# Reshaping a nanobody against dTDP-4-dehydrorhamnose reductase

Let's begin on the surface that the nanobody covered. On this bacterial enzyme, dTDP-4-dehydrorhamnose reductase, it was a patch made largely of loops, with two phenylalanines and an asparagine bordered by charged side chains.

The target sequence: MGGEQAVQTVDDACLIFRTAWVYTLRTSAGSLRQSGFVNKVLDWARQQETLRVVSDQVANPTWARMLAEITAQVLARGEEYIHERAGLYHLAGGGFASRFEWARLILELDPNRHEQMVKELLPAPTSDFPTPARRPLFSALNCDKFAATFGLRLSAWEAALRMAMDVLK

The starting nanobody: QVQLQESGGGLVQPGGSLRLSCAASGSIGRLDIMGWYRQAPGKQRELVAAISTSGDTYYADSVKGRFTISRDNAKNTVYLQMNSLKPEDTAVYYCTATSNEREEDYWGQGTQVTVSS

Co-folded model of the target and the binder:
């Protein structure tokens, strides 16, 4: 089951939060963990005048920091609370985005836009970028079970990205 | 084994309206999110609108204020009300749905919408 992450394990019960399109920003530790889509878009924008980004894949951009913060709020409720609610949940940034829409907003919010070489951002189909693994194009996650269970939601993906980019300033 | 069947496409003049419907059948289970993609000739497929079981919606910027998505969870049916249609809305419209637990997306065969004088 791709994308699943164990948040906490307590004997025979655990919470599993399946997420989508998780990103961190370069100022975090571990450069290999920061080779994700957001950092790649920022790098590509400094290397190319024309950037082509898939437009037919849709999911939920999810800022790792906010994911960690909401997870901590759940864990703070205690072991008995968690044991009673063990199971699989979907938890990802609010709303939906194509990779193209995600890239567009990344470039718009880049605090160092003056460094960008990119003049043109063009949509492209997934078929232009062959991969060995087959993936659904429409992979957006419904987080209603998480919200109903814990009374919490992650912010809209656009708002999270704005906050993430503001931290870089 | 989920089947999505679209209806409601057709030819309409600029400024007109159409209502698309898409009903799911078969071994449906839970359809967490239903929506509509479209693909015009020579263009990439794009998400037009989507709606979750609780009614949270998404709209592409190009259709905001003109299109309204809705769903009937009991009938596993999604609707797209398209108002103030423009020639650039001409495309094949595909119904789509996700099952998050199955990690699958499902696609209809598409319905043609043509906006022309």
């Amino acid at each position: 089951m791709g994308g699943e992450q164990a948040v906490q394990t307590v004997d025979d019960a655990c919470l599993i939060f399946r997420t989508a399109w998780v990103y961190t920003l370069r100022t975090s530790a571990g450069s290999l963990r920061q080779s994700g889509f957001v950092n790649k878009v920022l790098d590509w924008a400094r290397q190319q005048e024309t950037l082509r980004v898939v437009s037919d894949q849709v999911a939920n951009p999810t800022w790792a920091r906010m994911l960690a913060e909401i997870t901590a709020q759940v864990l703070a409720r205690g072991e008995e609370y968690i044991h009673e609610r063990a199971g699989l949940y979907h938890l990802a940034g609010g709303g939906f985005a194509s990779r193209f829409e995600w890239a567009r907003l990344i470039l718009e919010l880049d605090p160092n836009r003056h460094e960008q070489m990119v003049k043109e951002l063009l949509p492209a189909p997934t078929s232009d970028f062959p991969t060995p693994a087959r993936r659904p194009l429409f992979s957006a996650l419904n987080c209603d079970k998480f919200a109903a269970t814990f009374g919490l939601r992650l912010s809209a993906w656009e708002a999270a990205l704005r906050m993430a980019m503001d931290v870089l300033k | 084994q989920v089947q999505l069947q679209e209806s409601g496409g057709g030819l309409v003049q600029p400024g007109g309206s159409l209502r698309l419907s898409c009903a799911a059948s078969g071994s449906i289970g839970r359809l967490d999110i239903m929506g509509w993609y479209r693909q015009a000739p020579g263009k990439q497929r794009e998400l037009v609108a989507a709606i979750s079981t609780s009614g949270d919606t998404y709209y592409a910027d190009s259709v905001k204020g003109r299109f309204t998505i809705s769903r009937d969870n009991a009938k596993n049916t999604v609707y797209l009300q398209m108002n103030s249609l423009k020639p650039e809305d001409t495309a094949v419209y595909y119904c789509t749905a996700t099952s998050n637990e199955r990690e699958e997306d499902y696609w209809g065969q598409g319905t043609q919408v043509t906006v022309s004088s």

All structures and outcomes here were computed, so experiments might tell a different story. Numbering runs sequentially along each chain, with no antibody scheme.

At the outset, the binder's I33 in CDR1 lay against target F96 and F138. In CDR2, T53 and S54 hydrogen-bonded to target D144. In CDR3, N100 bonded to the target backbone at A140 and N142, while E103 paired with target R18. Each mutant was built on the best design so far, the working design, and compared with it.

## D32N, I33F, T53E and N100E

We start with D to N at position 32, I to F at 33, T to E at 53 and N to E at 100. This mutant was predicted to bind far more loosely. All four original residues had touched target N142, but the mutant could not be placed reliably, and no single swap could be blamed.

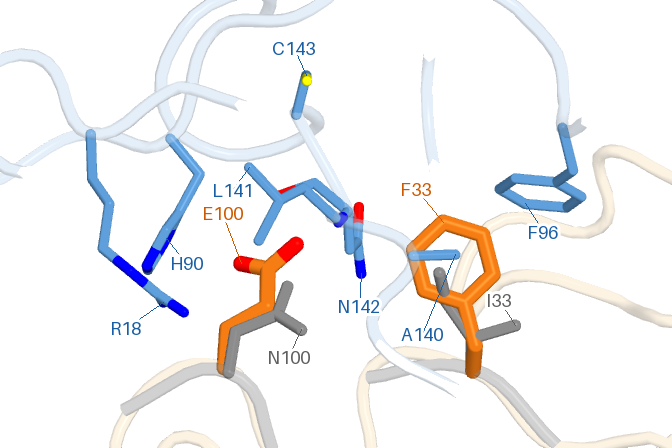
I33F and N100E laid onto the earlier pose near target F96, H90 and N142, with old side chains gray, new ones orange and target residues blue. Dashes in these pictures mark polar contacts in a single prediction; some don't hold up in repeat predictions, and the text doesn't count them.

## I33T, D56W, A97W and N100V

Swapping I to T at position 33, D to W at 56, A to W at 97 and N to V at 100 was computed to be strongly affinity-reducing. No dependable pose emerged. Valine's side chain cannot hydrogen-bond as asparagine's does, and two tryptophans add much bulk, but these remained only possible causes.

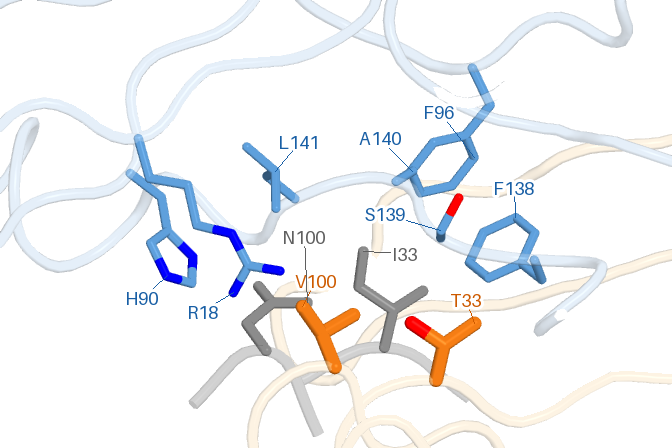
N100V and I33T near target H90, F96 and F138.

## D32S, Y58V, A97Y and N100M

When the binder took on D to S at position 32, Y to V at 58, A to Y at 97 and N to M at 100, the predicted result was a large loss of binding. Binder Y58 had touched target F96 and E101, and D32 and N100 had met target N142. The new pose was too uncertain to show what survived.

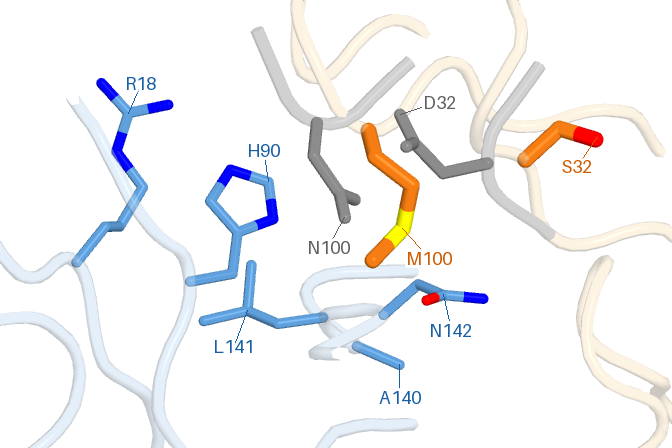
N100M and D32S near target H90, A140 and N142.

## D105L

The verdict on D to L at position 105 was poorer predicted binding. This CDR3 aspartate had hydrogen-bonded to the target backbone at L137 and F138. Leucine kept no lasting contact, which suggested that this spot needed a polar partner despite its greasy neighbours.

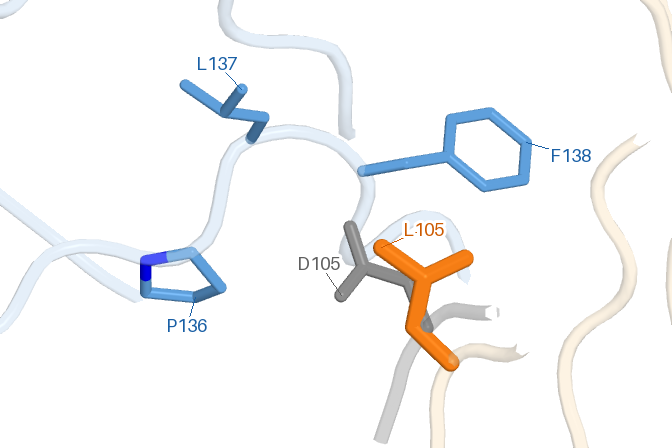
D105L beside target P136, L137 and F138.

## Y58R and E103T

With Y to R at position 58 and E to T at 103, the nanobody was modelled as binding more loosely. Arginine stayed against target F96 and found a salt bridge to target E158, while threonine reduced the salt bridge with target R18 to a hydrogen bond. Either swap could have been responsible, and the starting sequence remained the working design.

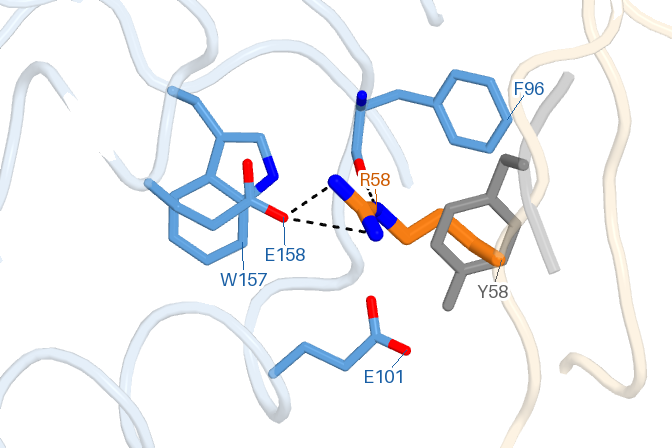
Y58R among target F96, E101 and E158.

## D56S

Swapping D to S at position 56 was computed to be affinity-enhancing. This CDR2 aspartate had paired with target R153 but also sat near the negative target D144. Serine made no persistent contact, so relief from repulsion plausibly outweighed the lost salt bridge. This mutant became the working design.

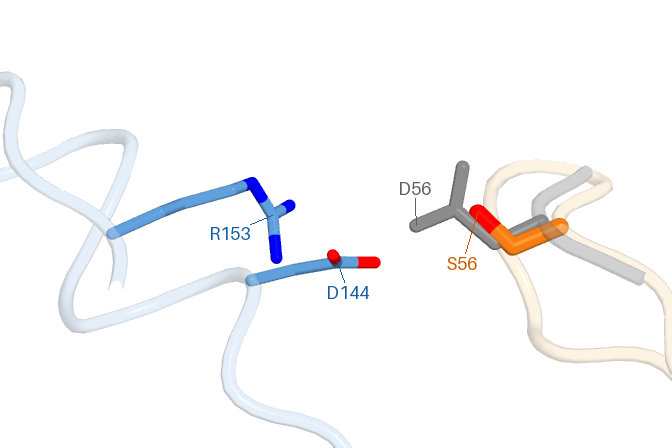
D56S near target D144 and R153.

## G55D, Y58F, N100Q and E101D

Taking on G to D at position 55, Y to F at 58, N to Q at 100 and E to D at 101 brought a predicted improvement, and all four were carried forward. The pose shifted. Binder F58 gave up a hydrogen bond to target E101 and nestled against target V58, F96 and S98. Binder Q100 bonded to target H90 and the N142 backbone, and D101 formed a salt bridge with target K145, where glutamate had only grazed the surface. Binder D55 found no regular partner. The credit belonged to the group.

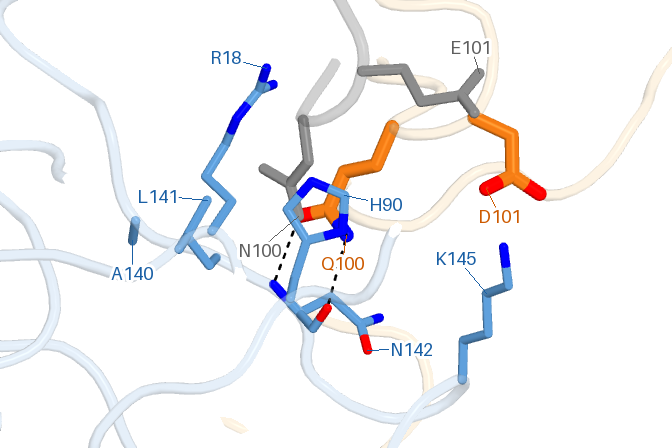
N100Q and E101D near target H90, N142 and K145.

## I33V

The bottom line on I to V at position 33 was much poorer predicted binding. Isoleucine had spanned target F96 and F138, whereas valine, one carbon smaller, reached only F138. The salt bridge from binder D101 to target K145 also disappeared, so the shorter side chain may have unsettled the wider interface.

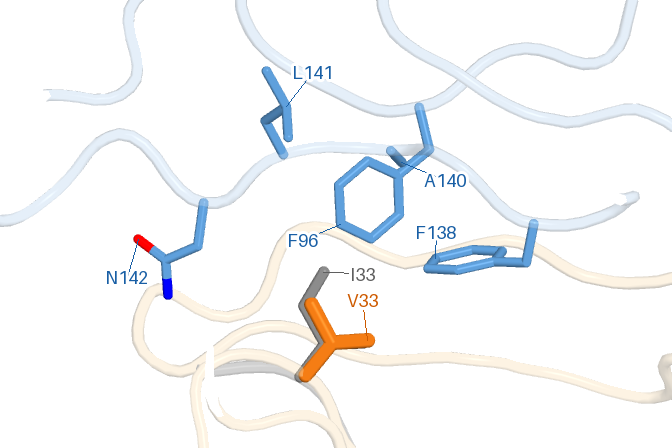
I33V beside target F96 and F138.

## D101S

The mutant with D to S at position 101 was predicted to bind more loosely. Serine lost the salt bridge to target K145 and put nothing in its place, suggesting that this CDR3 charge pair mattered.

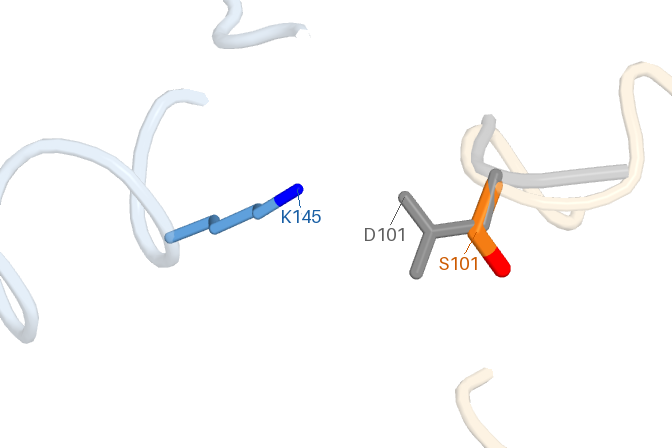
D101S near target K145.

## D32P, T53Y, S56K and E103I

Together, D to P at position 32, T to Y at 53, S to K at 56 and E to I at 103 were computed to be sharply affinity-reducing. The old residues had supplied hydrogen bonds to target N142 and D144, contact with F96 and the salt bridge to R18. Without a trustworthy pose, the cause stayed unresolved.

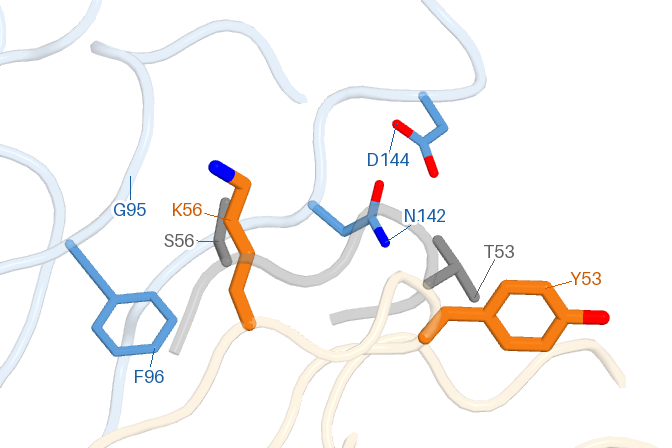
S56K and T53Y near target F96, N142 and D144.

## A50V

When the binder took on A to V at position 50, predicted binding hardly changed. This CDR2 alanine had touched target F138, and valine reached F96 as well. However, the binder's framework L47 lost its contact with F138, perhaps cancelling the gain. Alanine stayed.

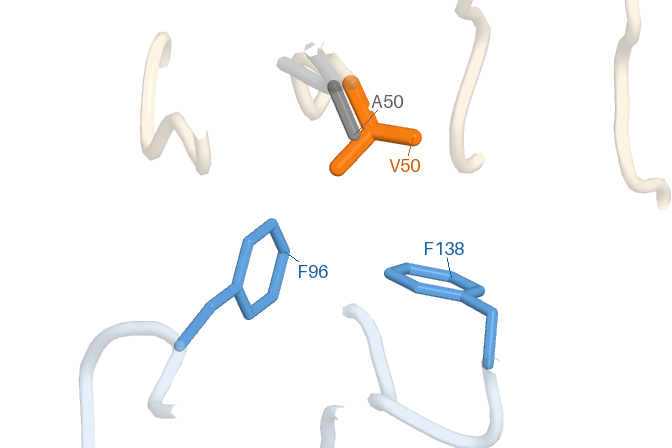
A50V beside target F96 and F138.

## S56A

The verdict on S to A at position 56 was predicted binding essentially unaffected. Both residues rested against target F96, so the hydroxyl apparently added little. The working design kept serine.

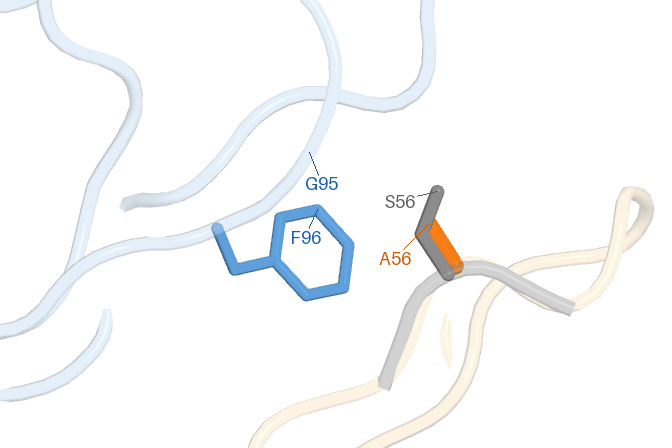
S56A beside target G95 and F96.

## A50H

With A to H at position 50, the nanobody was expected to bind far more loosely. Histidine touched target F96 instead of F138, and binder L47 lost F138 too. The larger, more polar ring probably fitted badly where alanine and valine had both been accommodated.

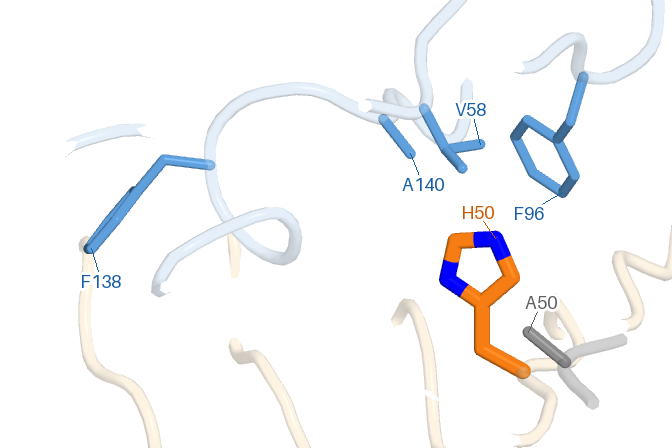
A50H among target V58, F96 and F138.

## S56D and S99N

Swapping S to D at position 56 and S to N at 99 was computed to be affinity-enhancing, and both entered the working design. Binder D56 touched target G95 in addition to F96. Position 99 in CDR3 held no stable contact before or after, though neighbouring Q100 gained one with target L141.

Why could aspartate return, when removing it had helped? The pose had since shifted, and it apparently no longer faced repulsion from target D144. Still, neither swap was tested alone here.

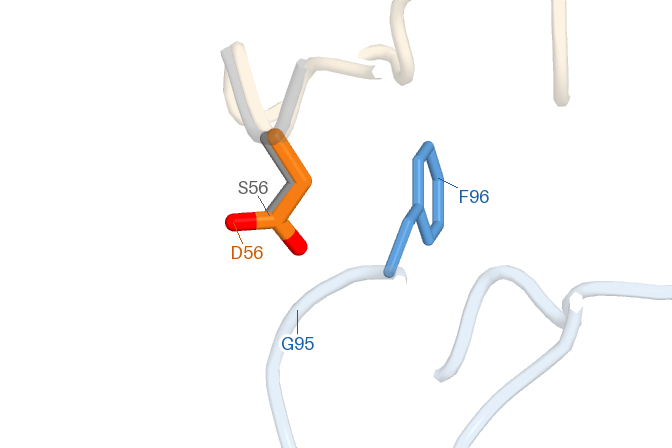
S56D beside target G95 and F96.

## R30P and Q100F

Taking on R to P at position 30 and Q to F at 100 produced a large predicted loss of binding. Phenylalanine lay against target H90, L141 and N142 but forfeited glutamine's hydrogen bonds to the A140 and N142 backbone. Proline removed a glancing contact with target K145 and may have distorted CDR1, so either swap could have contributed.

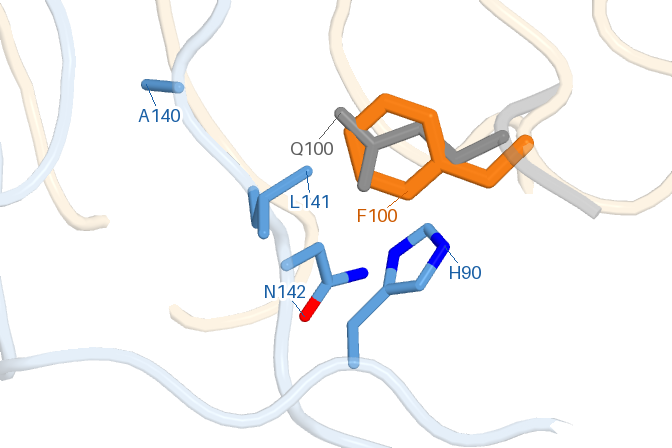
Q100F among target H90, A140, L141 and N142.

## F58Y and Q100H

The bottom line on F to Y at position 58 with Q to H at 100 was poorer predicted binding. Tyrosine bonded to the backbone of target S55 and kept V58, but left F96 and S98. Histidine retained the backbone bond to target N142 and lost the one to A140. Those losses may have outweighed the new contacts.

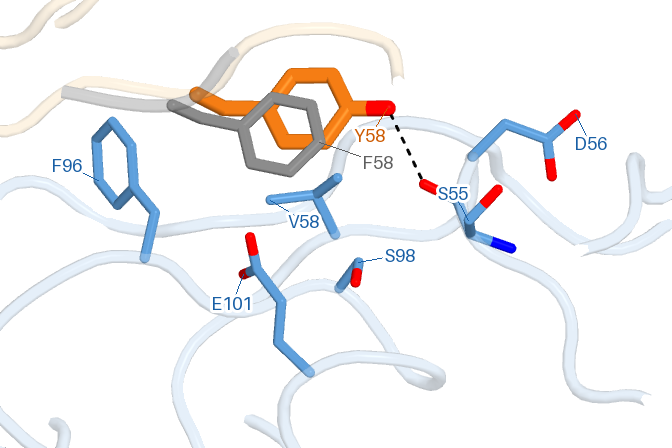
F58Y among target S55, V58, F96 and S98.

## G55D, Y58F, S99N, N100Q and E101D together

The best design overall was the mutant made by S to D at position 56 and S to N at 99. With position 56 back at its original aspartate, it differed from the start by five swaps. It was predicted to bind far better than the starting nanobody, through a confidently modelled interface.

Its sequence: QVQLQESGGGLVQPGGSLRLSCAASGSIGRLDIMGWYRQAPGKQRELVAAISTSDDTFYADSVKGRFTISRDNAKNTVYLQMNSLKPEDTAVYYCTATNQDREEDYWGQGTQVTVSS

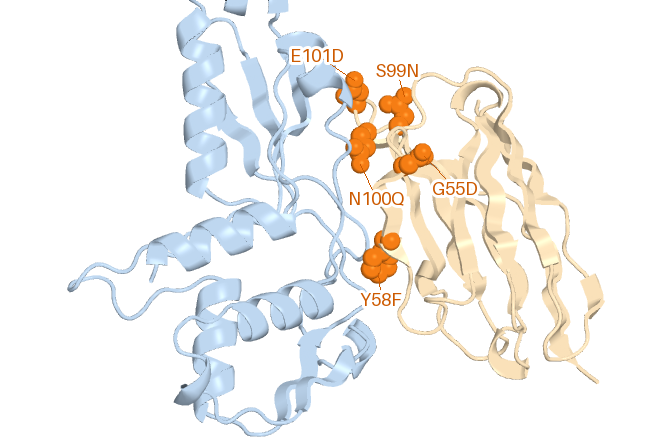
The whole final complex, with the target pale blue, the binder pale orange and side chains that differ from the start as orange spheres.

So what did this target want? Around target F96 and F138, the predictions favored closely fitted hydrophobic binder residues: isoleucine at 33, alanine or valine at 50, and phenylalanine at 58, although 58 never changed alone. Along the target backbone at A140 and N142, they favored designs with an amide at binder position 100, again always judged alongside other swaps. Binder D32, T53 and S54 maintained hydrogen bonds to target N142 or D144, and acidic residues at binder positions 101 and 103 met target K145 and R18.

The predictions argued against shortening binder residue 33, putting histidine at 50, removing the charge at 101, trading aspartate for leucine at 105, or leaving an acid close to target D144. Extra contacts alone did not ensure better predicted binding, and mutants that replaced several interface residues with very different chemistry fared poorly.